# Designing a nanobody against a DUF4286 family protein

The target is a DUF4286 family protein from Chloroflexota, and the sequence shown may be a single domain of it.

Target sequence: MAKWLLLVHTECTDPAREAEFNQWYDKTHLPDVLETPGFVRAIRYVNTDPEAVPGKFLAAYEIETEDIERTMATLRERLAKLKEAGRYSDLLVRVSWAVYREISSLTG

The site on the target spans helix residues M72, L75, R76, L79, A80 and K83, strand residues E11 and L92 through W97, and loop residues T13 and Y88.

Starting nanobody (VHH): QVQLVESGGGLVQAGDSLTLSCAASGRTIEGYSMGWFRQHPGKEREFVASIEGFIGSTYYADSVKGRFTISRDDVKNMVYLQMNSLKPEDTAVYYCAAQRYQGIPLRPEYVDYWGQGTQVTVSS

Folding the sequences together gives this model.
């Protein structure tokens, strides 16, 4: 099974509502994304050096799939429907995103 | 580097339709929100419309909602603005723009690349 990482750098549009943004992300958005077939784990991080890479927050998704193009198309369709259904926060700014294929690993 | 070239501007009558095109080169636009600003003589550029690259969400200025439709073709690396029911107030230079930040409408301070602009003139 091929392994992938989706990294999504984000910010909150309103710094005064950042706690609300993070609560939505953790309680609603991460579970919604993880329901996508092939998504197996999600971890969120706060960026300690936004000058090096823009975006105060990072969502990292581990994906296992033989067809990353189909998996990403499914994710895009699901997210569009979730936004239409009112499950998206109006606080979300998506700064950048990228998909990486795992080429090696070491477990300590 | 992304280079943006607008086309399709011109002179039309009030009530007419016009389609603007923006051809992108250098890189695929898949990673960018794409959109249009316009500039009336002697005024600052104002936002018209934008479309995200990730989930395809669209945003419109109130003055163009229901009349203008933005779309994109990432295979052809093109962005389109369909302008219907044109009014004299729509007369402006229209600029194509590319912005990496998604989830929000295009904002001038976040735009990474601008086109040269194309003139649209709507006579009464």
């Amino acid at each position: 099974m091929a392994k992938w990482l989706l990294l999504v750098h984000t910010e909150c549009t309103d710094p005064a509502r950042e706690a609300e943004f993070n609560q939505w992300y953790d309680k609603t958005h991460l579970p919604d994304v993880l329901e996508t077939p092939g998504f197996v784990r999600a971890i969120r991080y706060v960026n300690t050096d936004p000058e090096a890479v823009p975006g105060k927050f990072l969502a990292a998704y581990e994906i296992e799939t033989e067809d990353i193009e189909r998996t990403m198309a499914t994710l895009r369709e699901r997210l569009a429907k979730l936004k239409e259904a009112g499950r998206y926060s109006d606080l979300l700014v998506r700064v950048s995103w990228a998909v990486y294929r795992e080429i090696s690993s070491l477990t300590g | 580097q992304v280079q943006l070239v607008e086309s399709g501007g011109g002179l039309v009558q009030a009530g007419d339709s016009l389609t603007l095109s923006c051809a992108a080169s250098g890189r695929t636009i898949e990673g960018y929100s794409m959109g249009w600003f316009r500039q009336h003589p002697g005024k600052e550029r104002e936002f018209v419309a934008s479309i995200e690259g990730f989930i395809g969400s669209t945003y419109y200025a109130d003055s163009v909602k229901g009349r203008f439709t933005i779309s994109r073709d990432d295979v052809k690396n093109m962005v389109y603005l369909q302008m219907n029911s044109l009014k004299p107030e729509d007369t402006a230079v229209y600029y194509c723009a590319a912005q990496r930040y998604q989830g929000i409408p295009l904002r001038p301070e976040y735009v990474d690349y601008w086109g040269q602009g194309t003139q649209v003139t709507v006579s009464s």

Numbering runs sequentially along each chain and follows no antibody scheme. All structures and binding outcomes here come from computation rather than measurement. Each mutant is compared with the parent sequence, the best design up to that point.

## 1. Y59S

Problem: Binder Y59 lies in CDR2, and its contacts are unknown because the starting design has no reliable pose. How does a small serine compare with tyrosine?

Solution: The mutant ranks lower, so Y59 stays. Its pose is also uncertain, leaving no contacts to explain the result.

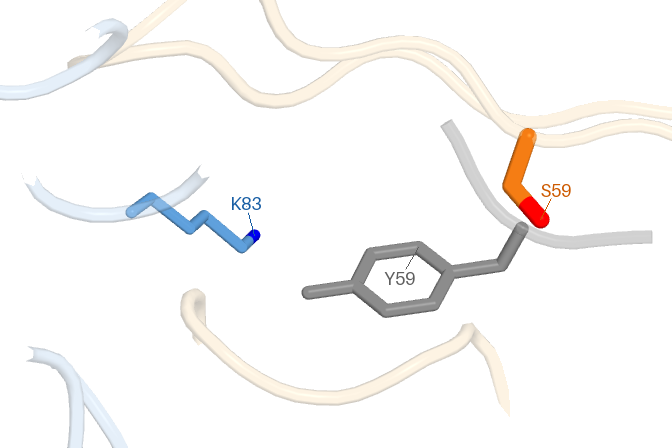
Y59S is shown near target K83, with the old side chain in gray, the new one in orange and the target residue in blue. Throughout, dashed lines are the polar contacts of just the one model drawn; the discussion ignores those that don't recur across predictions.

## 2. G31Q

Problem: Binder G31, in CDR1, has no side chain and no contacts that can be trusted. What happens when it becomes glutamine?

Solution: G31Q comes out ahead in the prediction and becomes the parent sequence. The nanobody now has a credible pose, in which Q31 rests against target W97 and hydrogen-bonds to its backbone. The added amide probably helps anchor CDR1 to the strand.

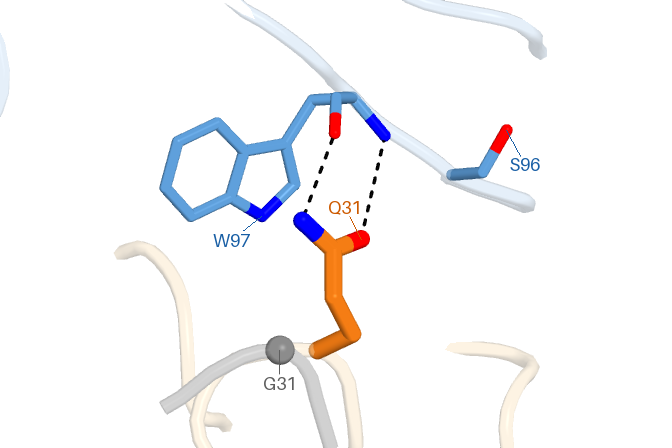
G31Q is shown with target S96 and W97.

## 3. Q31I

Problem: Binder Q31 both packs against target W97 and hydrogen-bonds to its backbone. How does hydrophobic isoleucine fare here?

Solution: It ranks lower, and Q31 is kept. The mutant cannot be placed with confidence. Isoleucine's side chain forms no hydrogen bonds, which suggests that the polar link matters.

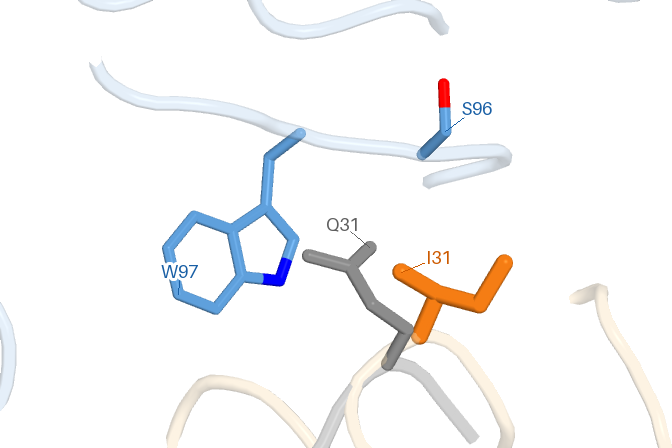
Q31I appears beside target S96 and W97.

## 4. F54E

Problem: In CDR2, binder F54 lies against target R94 and W97. What does a negatively charged glutamate do in its place?

Solution: The mutant falls far behind in the prediction, so F54 remains. No dependable pose emerges. Although glutamate could in principle pair with arginine, losing a broad nonpolar surface and partly burying a charge likely cost more.

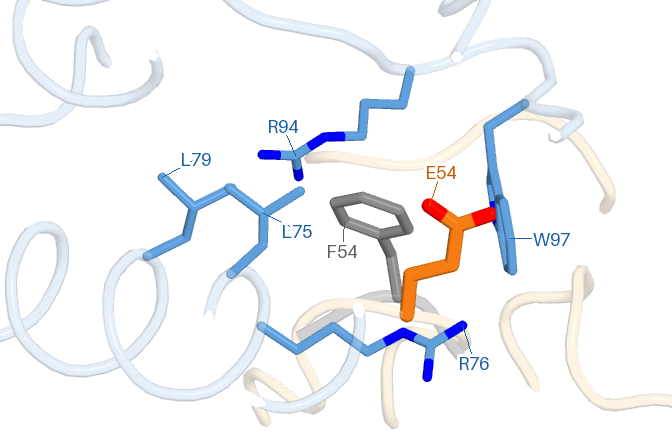
F54E is laid onto the earlier design's pose, among target L75, R76, L79, R94 and W97.

## 5. Q102F

Problem: Binder Q102, in CDR3, shares a backbone-to-backbone hydrogen bond with target R94. How does a phenylalanine replacement rank?

Solution: Q102F ranks lower and is set aside. Its placement on the target is uncertain. A rigid ring may be hard to accommodate where the two backbones approach so closely.

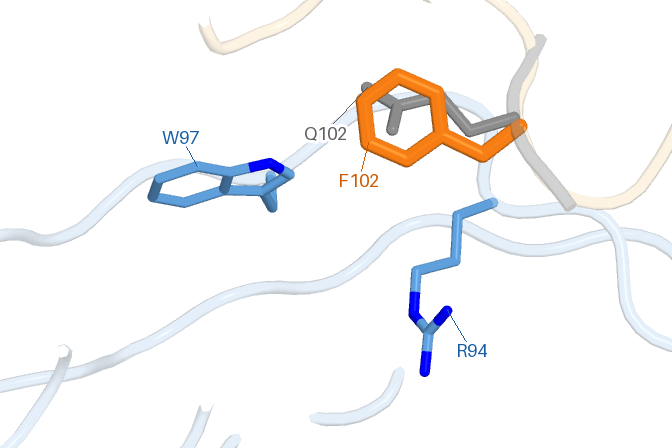
Q102F is shown with target R94 and W97.

## 6. Q31N

Problem: Binder Q31 reaches the backbone of target W97 with its amide. What follows from asparagine, which carries the same group on a shorter side chain?

Solution: Q31N comes out behind, and glutamine stays. N31 still packs against W97 and bonds to its backbone, and it adds a hydrogen bond to that residue's side chain. However, binder E30, I55 and S57 lose their packing with target W97, Y88 and K83, respectively. The shorter reach may shift the nanobody, trading a local gain for wider losses.

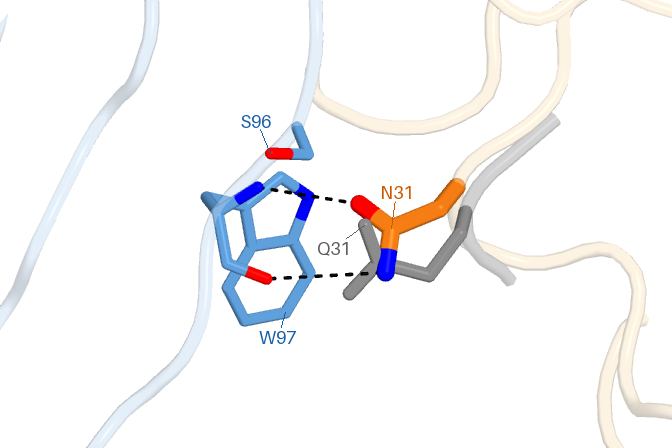
Q31N appears next to target S96 and W97.

## 7. I55V

Problem: Binder I55, in CDR2, touches target L79, A80, K83 and Y88. What is the effect of valine, one carbon smaller?

Solution: The mutant ranks lower, so I55 is retained. V55 still meets target L79 and A80 but no longer reaches K83 or Y88. Binder F54 gains contact with target L79, apparently too little to offset the reduced coverage.

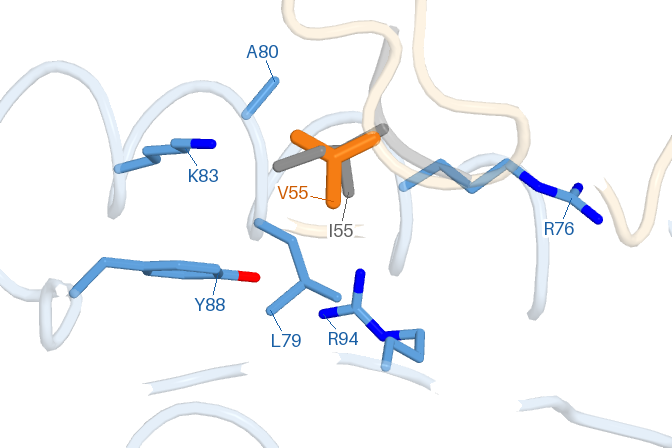
I55V is shown among target R76, L79, A80, K83, Y88 and R94.

## 8. Q102Y

Problem: Binder Q102 meets target R94 backbone to backbone. How does tyrosine, a ring with a polar hydroxyl, perform there?

Solution: Tyrosine comes out behind and is not carried forward. As with phenylalanine, the pose is unreliable, consistent with aromatic bulk fitting poorly with or without a hydroxyl.

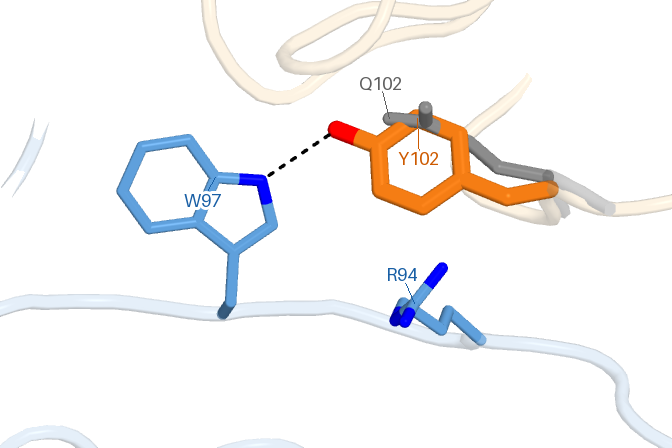
Q102Y is drawn with target R94 and W97.

## 9. F54V

Problem: The ring of binder F54 contacts target R94 and W97. What happens with valine, which is also nonpolar but much smaller?

Solution: F54V ranks lower, leaving the parent sequence unchanged. The prediction settles on no trustworthy pose. Hydrophobic character alone seems insufficient without the reach of the ring.

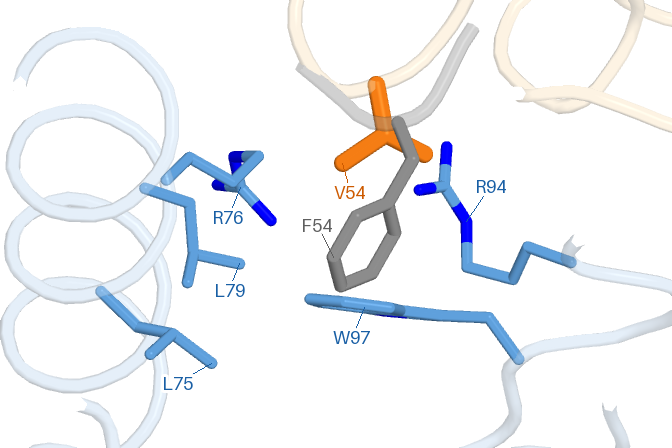
F54V is shown among target L75, R76, L79, R94 and W97.

## 10. Q102N

Problem: Binder Q102 hydrogen-bonds to target R94 only through its main chain. How does shortening it to asparagine affect the design?

Solution: Q102N ranks higher and joins G31Q in the parent sequence. N102 keeps the main-chain bond, packs against R94 and uses its side chain to bond to the R94 backbone. The shorter amide appears well placed for this strand.

CDR2 adjusts too: the backbone of binder G53 gains a hydrogen bond to target R94, and binder F54 exchanges packing on target R94 for R76. In CDR1, binder E30 loses its packing against target W97.

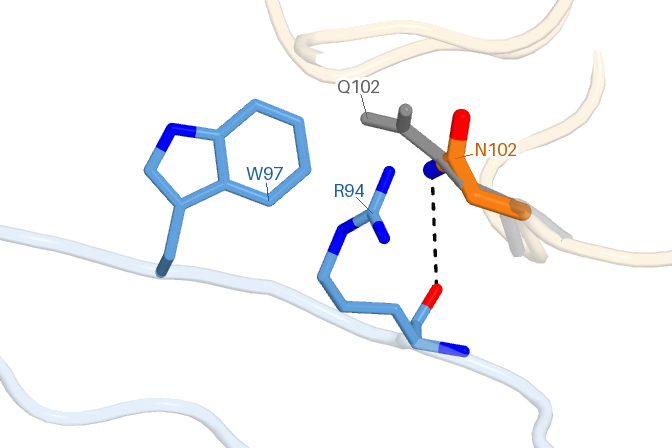
Q102N appears beside target R94 and W97.

## 11. G53A

Problem: Binder G53, in CDR2, hydrogen-bonds to target R94 through its backbone. What does alanine's extra methyl group do?

Solution: The two designs rank about level, and G53 stays. A53 keeps the bond and touches target W97, while binder N102 loses its side-chain bond to the R94 backbone. The gain and loss may cancel.

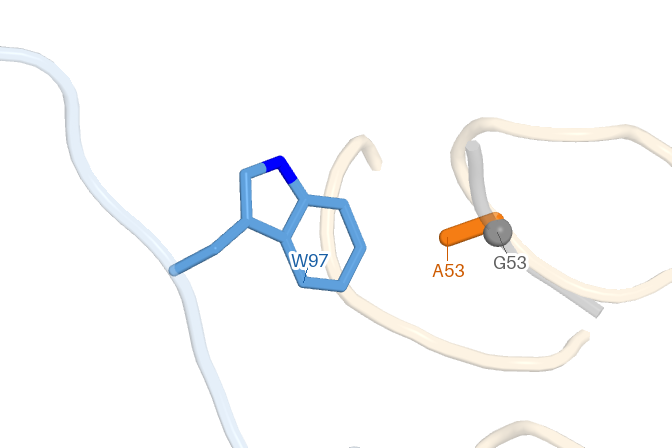
G53A is shown next to target W97.

## 12. Y101R

Problem: Binder Y101, in CDR3, rests on target V93 and V95. How does positively charged arginine compare?

Solution: Arginine comes out ahead, and Y101R enters the parent sequence. R101 keeps the V93 contact, gives up V95 and forms a salt bridge with target E11. That charge pairing likely outweighs both the reduced packing and the loss of binder G53's bond to target R94.

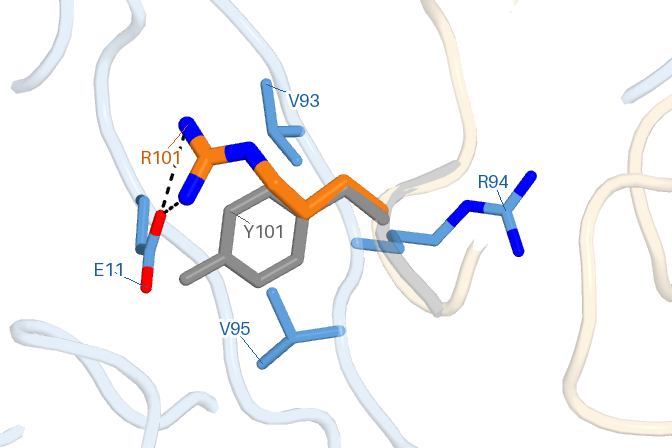
Y101R is drawn with target E11, V93, R94 and V95.

## 13. G53F

Problem: Binder G53 now only grazes target R94 and W97. What results from putting phenylalanine there?

Solution: The mutant ranks far lower, so glycine is kept. No convincing pose is found. Since alanine is tolerated in an earlier parent sequence, there is probably room for a methyl group but not a ring.

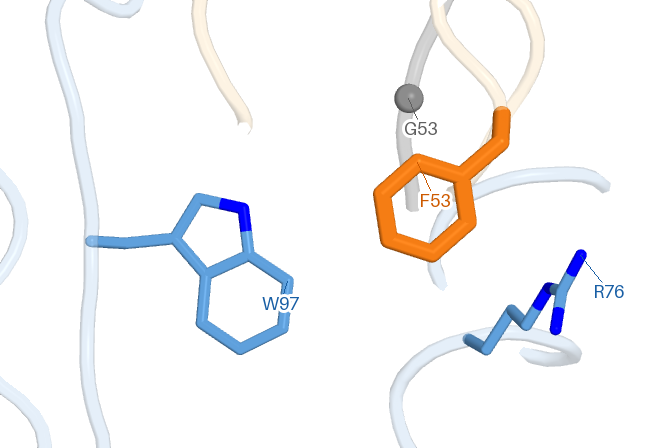
G53F appears with target R76 and W97.

## 14. F54N

Problem: Binder F54 now nestles among target M72, L75, R76 and W97, and its backbone hydrogen-bonds to R76. How does small, polar asparagine fare?

Solution: F54N comes out far behind and is dropped. Its position on the target is unresolved. Together with F54E, this suggests that the patch between helix and strand needs nonpolar cover.

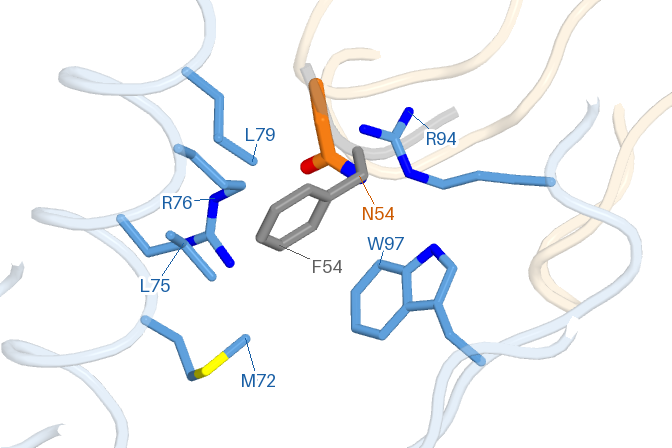
F54N is shown among target M72, L75, R76, L79, R94 and W97.

## 15. F54L

Problem: Binder F54 spans target M72, L75, R76 and W97. What happens with leucine, a sizeable hydrophobic residue without a ring?

Solution: Leucine ranks lower, and F54 remains. L54 packs against target R76, R94 and W97 but misses M72 and L75, and the backbone bond to R76 is gone. The longer, flat ring likely fills this space better.

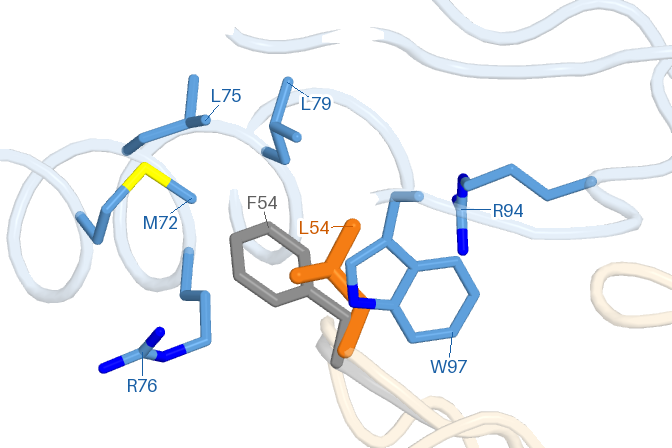
F54L is drawn among target M72, L75, R76, L79, R94 and W97.

## 16. R101L

Problem: Binder R101 pairs with target E11 and leans on target V93. How does an uncharged leucine replacement rank?

Solution: It ranks far lower, so R101 stays. L101 still touches V93 but cannot form the salt bridge. Binder F54 also loses its backbone bond to target R76, and binder N102 its side-chain bond to target R94, although binder E30 regains packing with target W97. The charge pair may therefore help steady the wider interface.

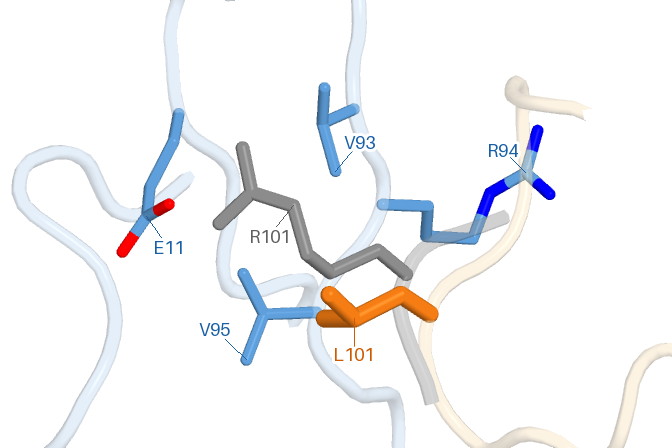
R101L appears with target E11, V93, R94 and V95.

## The final design

The best design is G31Q+Y101R+Q102N. It ranks far higher than the start, and its predicted interface is moderately confident.

Final sequence: QVQLVESGGGLVQAGDSLTLSCAASGRTIEQYSMGWFRQHPGKEREFVASIEGFIGSTYYADSVKGRFTISRDDVKNMVYLQMNSLKPEDTAVYYCAAQRRNGIPLRPEYVDYWGQGTQVTVSS

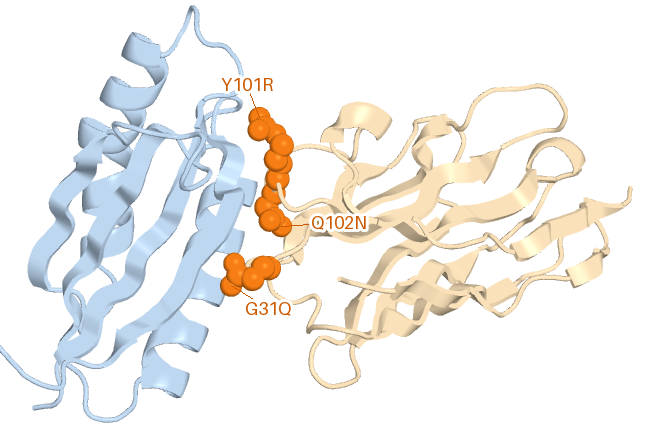
The final complex is shown with the target in pale blue, the binder in pale orange and the side chains of G31Q+Y101R+Q102N as orange spheres.

## What this target wants from a binder

The predictions favor hydrogen bonds to the target's strand backbone: binder Q31 to W97, binder N102 to R94 and binder R100 to V95. Amide length matters, with glutamine preferred at binder position 31 and asparagine at 102. At 101 they favor arginine, which reaches target E11 while resting on V93.

On the helical side, they favor large nonpolar residues. Binder F54 bridges target M72, L75 and R76 to W97, and binder I55 covers target L79, A80 and K83. Neighboring binder position 53 does best small, as glycine or alanine.

The modelled interface also includes salt bridges from binder E52 to target K83 and R94. Target K83 meets binder S57 and hydrogen-bonds to binder Y59, while binder I104 touches target V93. Binder E52, S57, R100 and I104 are never varied, so their preferences are untested.

In the binder, the predictions disfavor aromatic rings at 53 and 102, isoleucine or asparagine at 31, valine at 55, serine at 59 and loss of the positive charge at 101. At 54, smaller nonpolar side chains rank lower, and polar or charged ones far lower.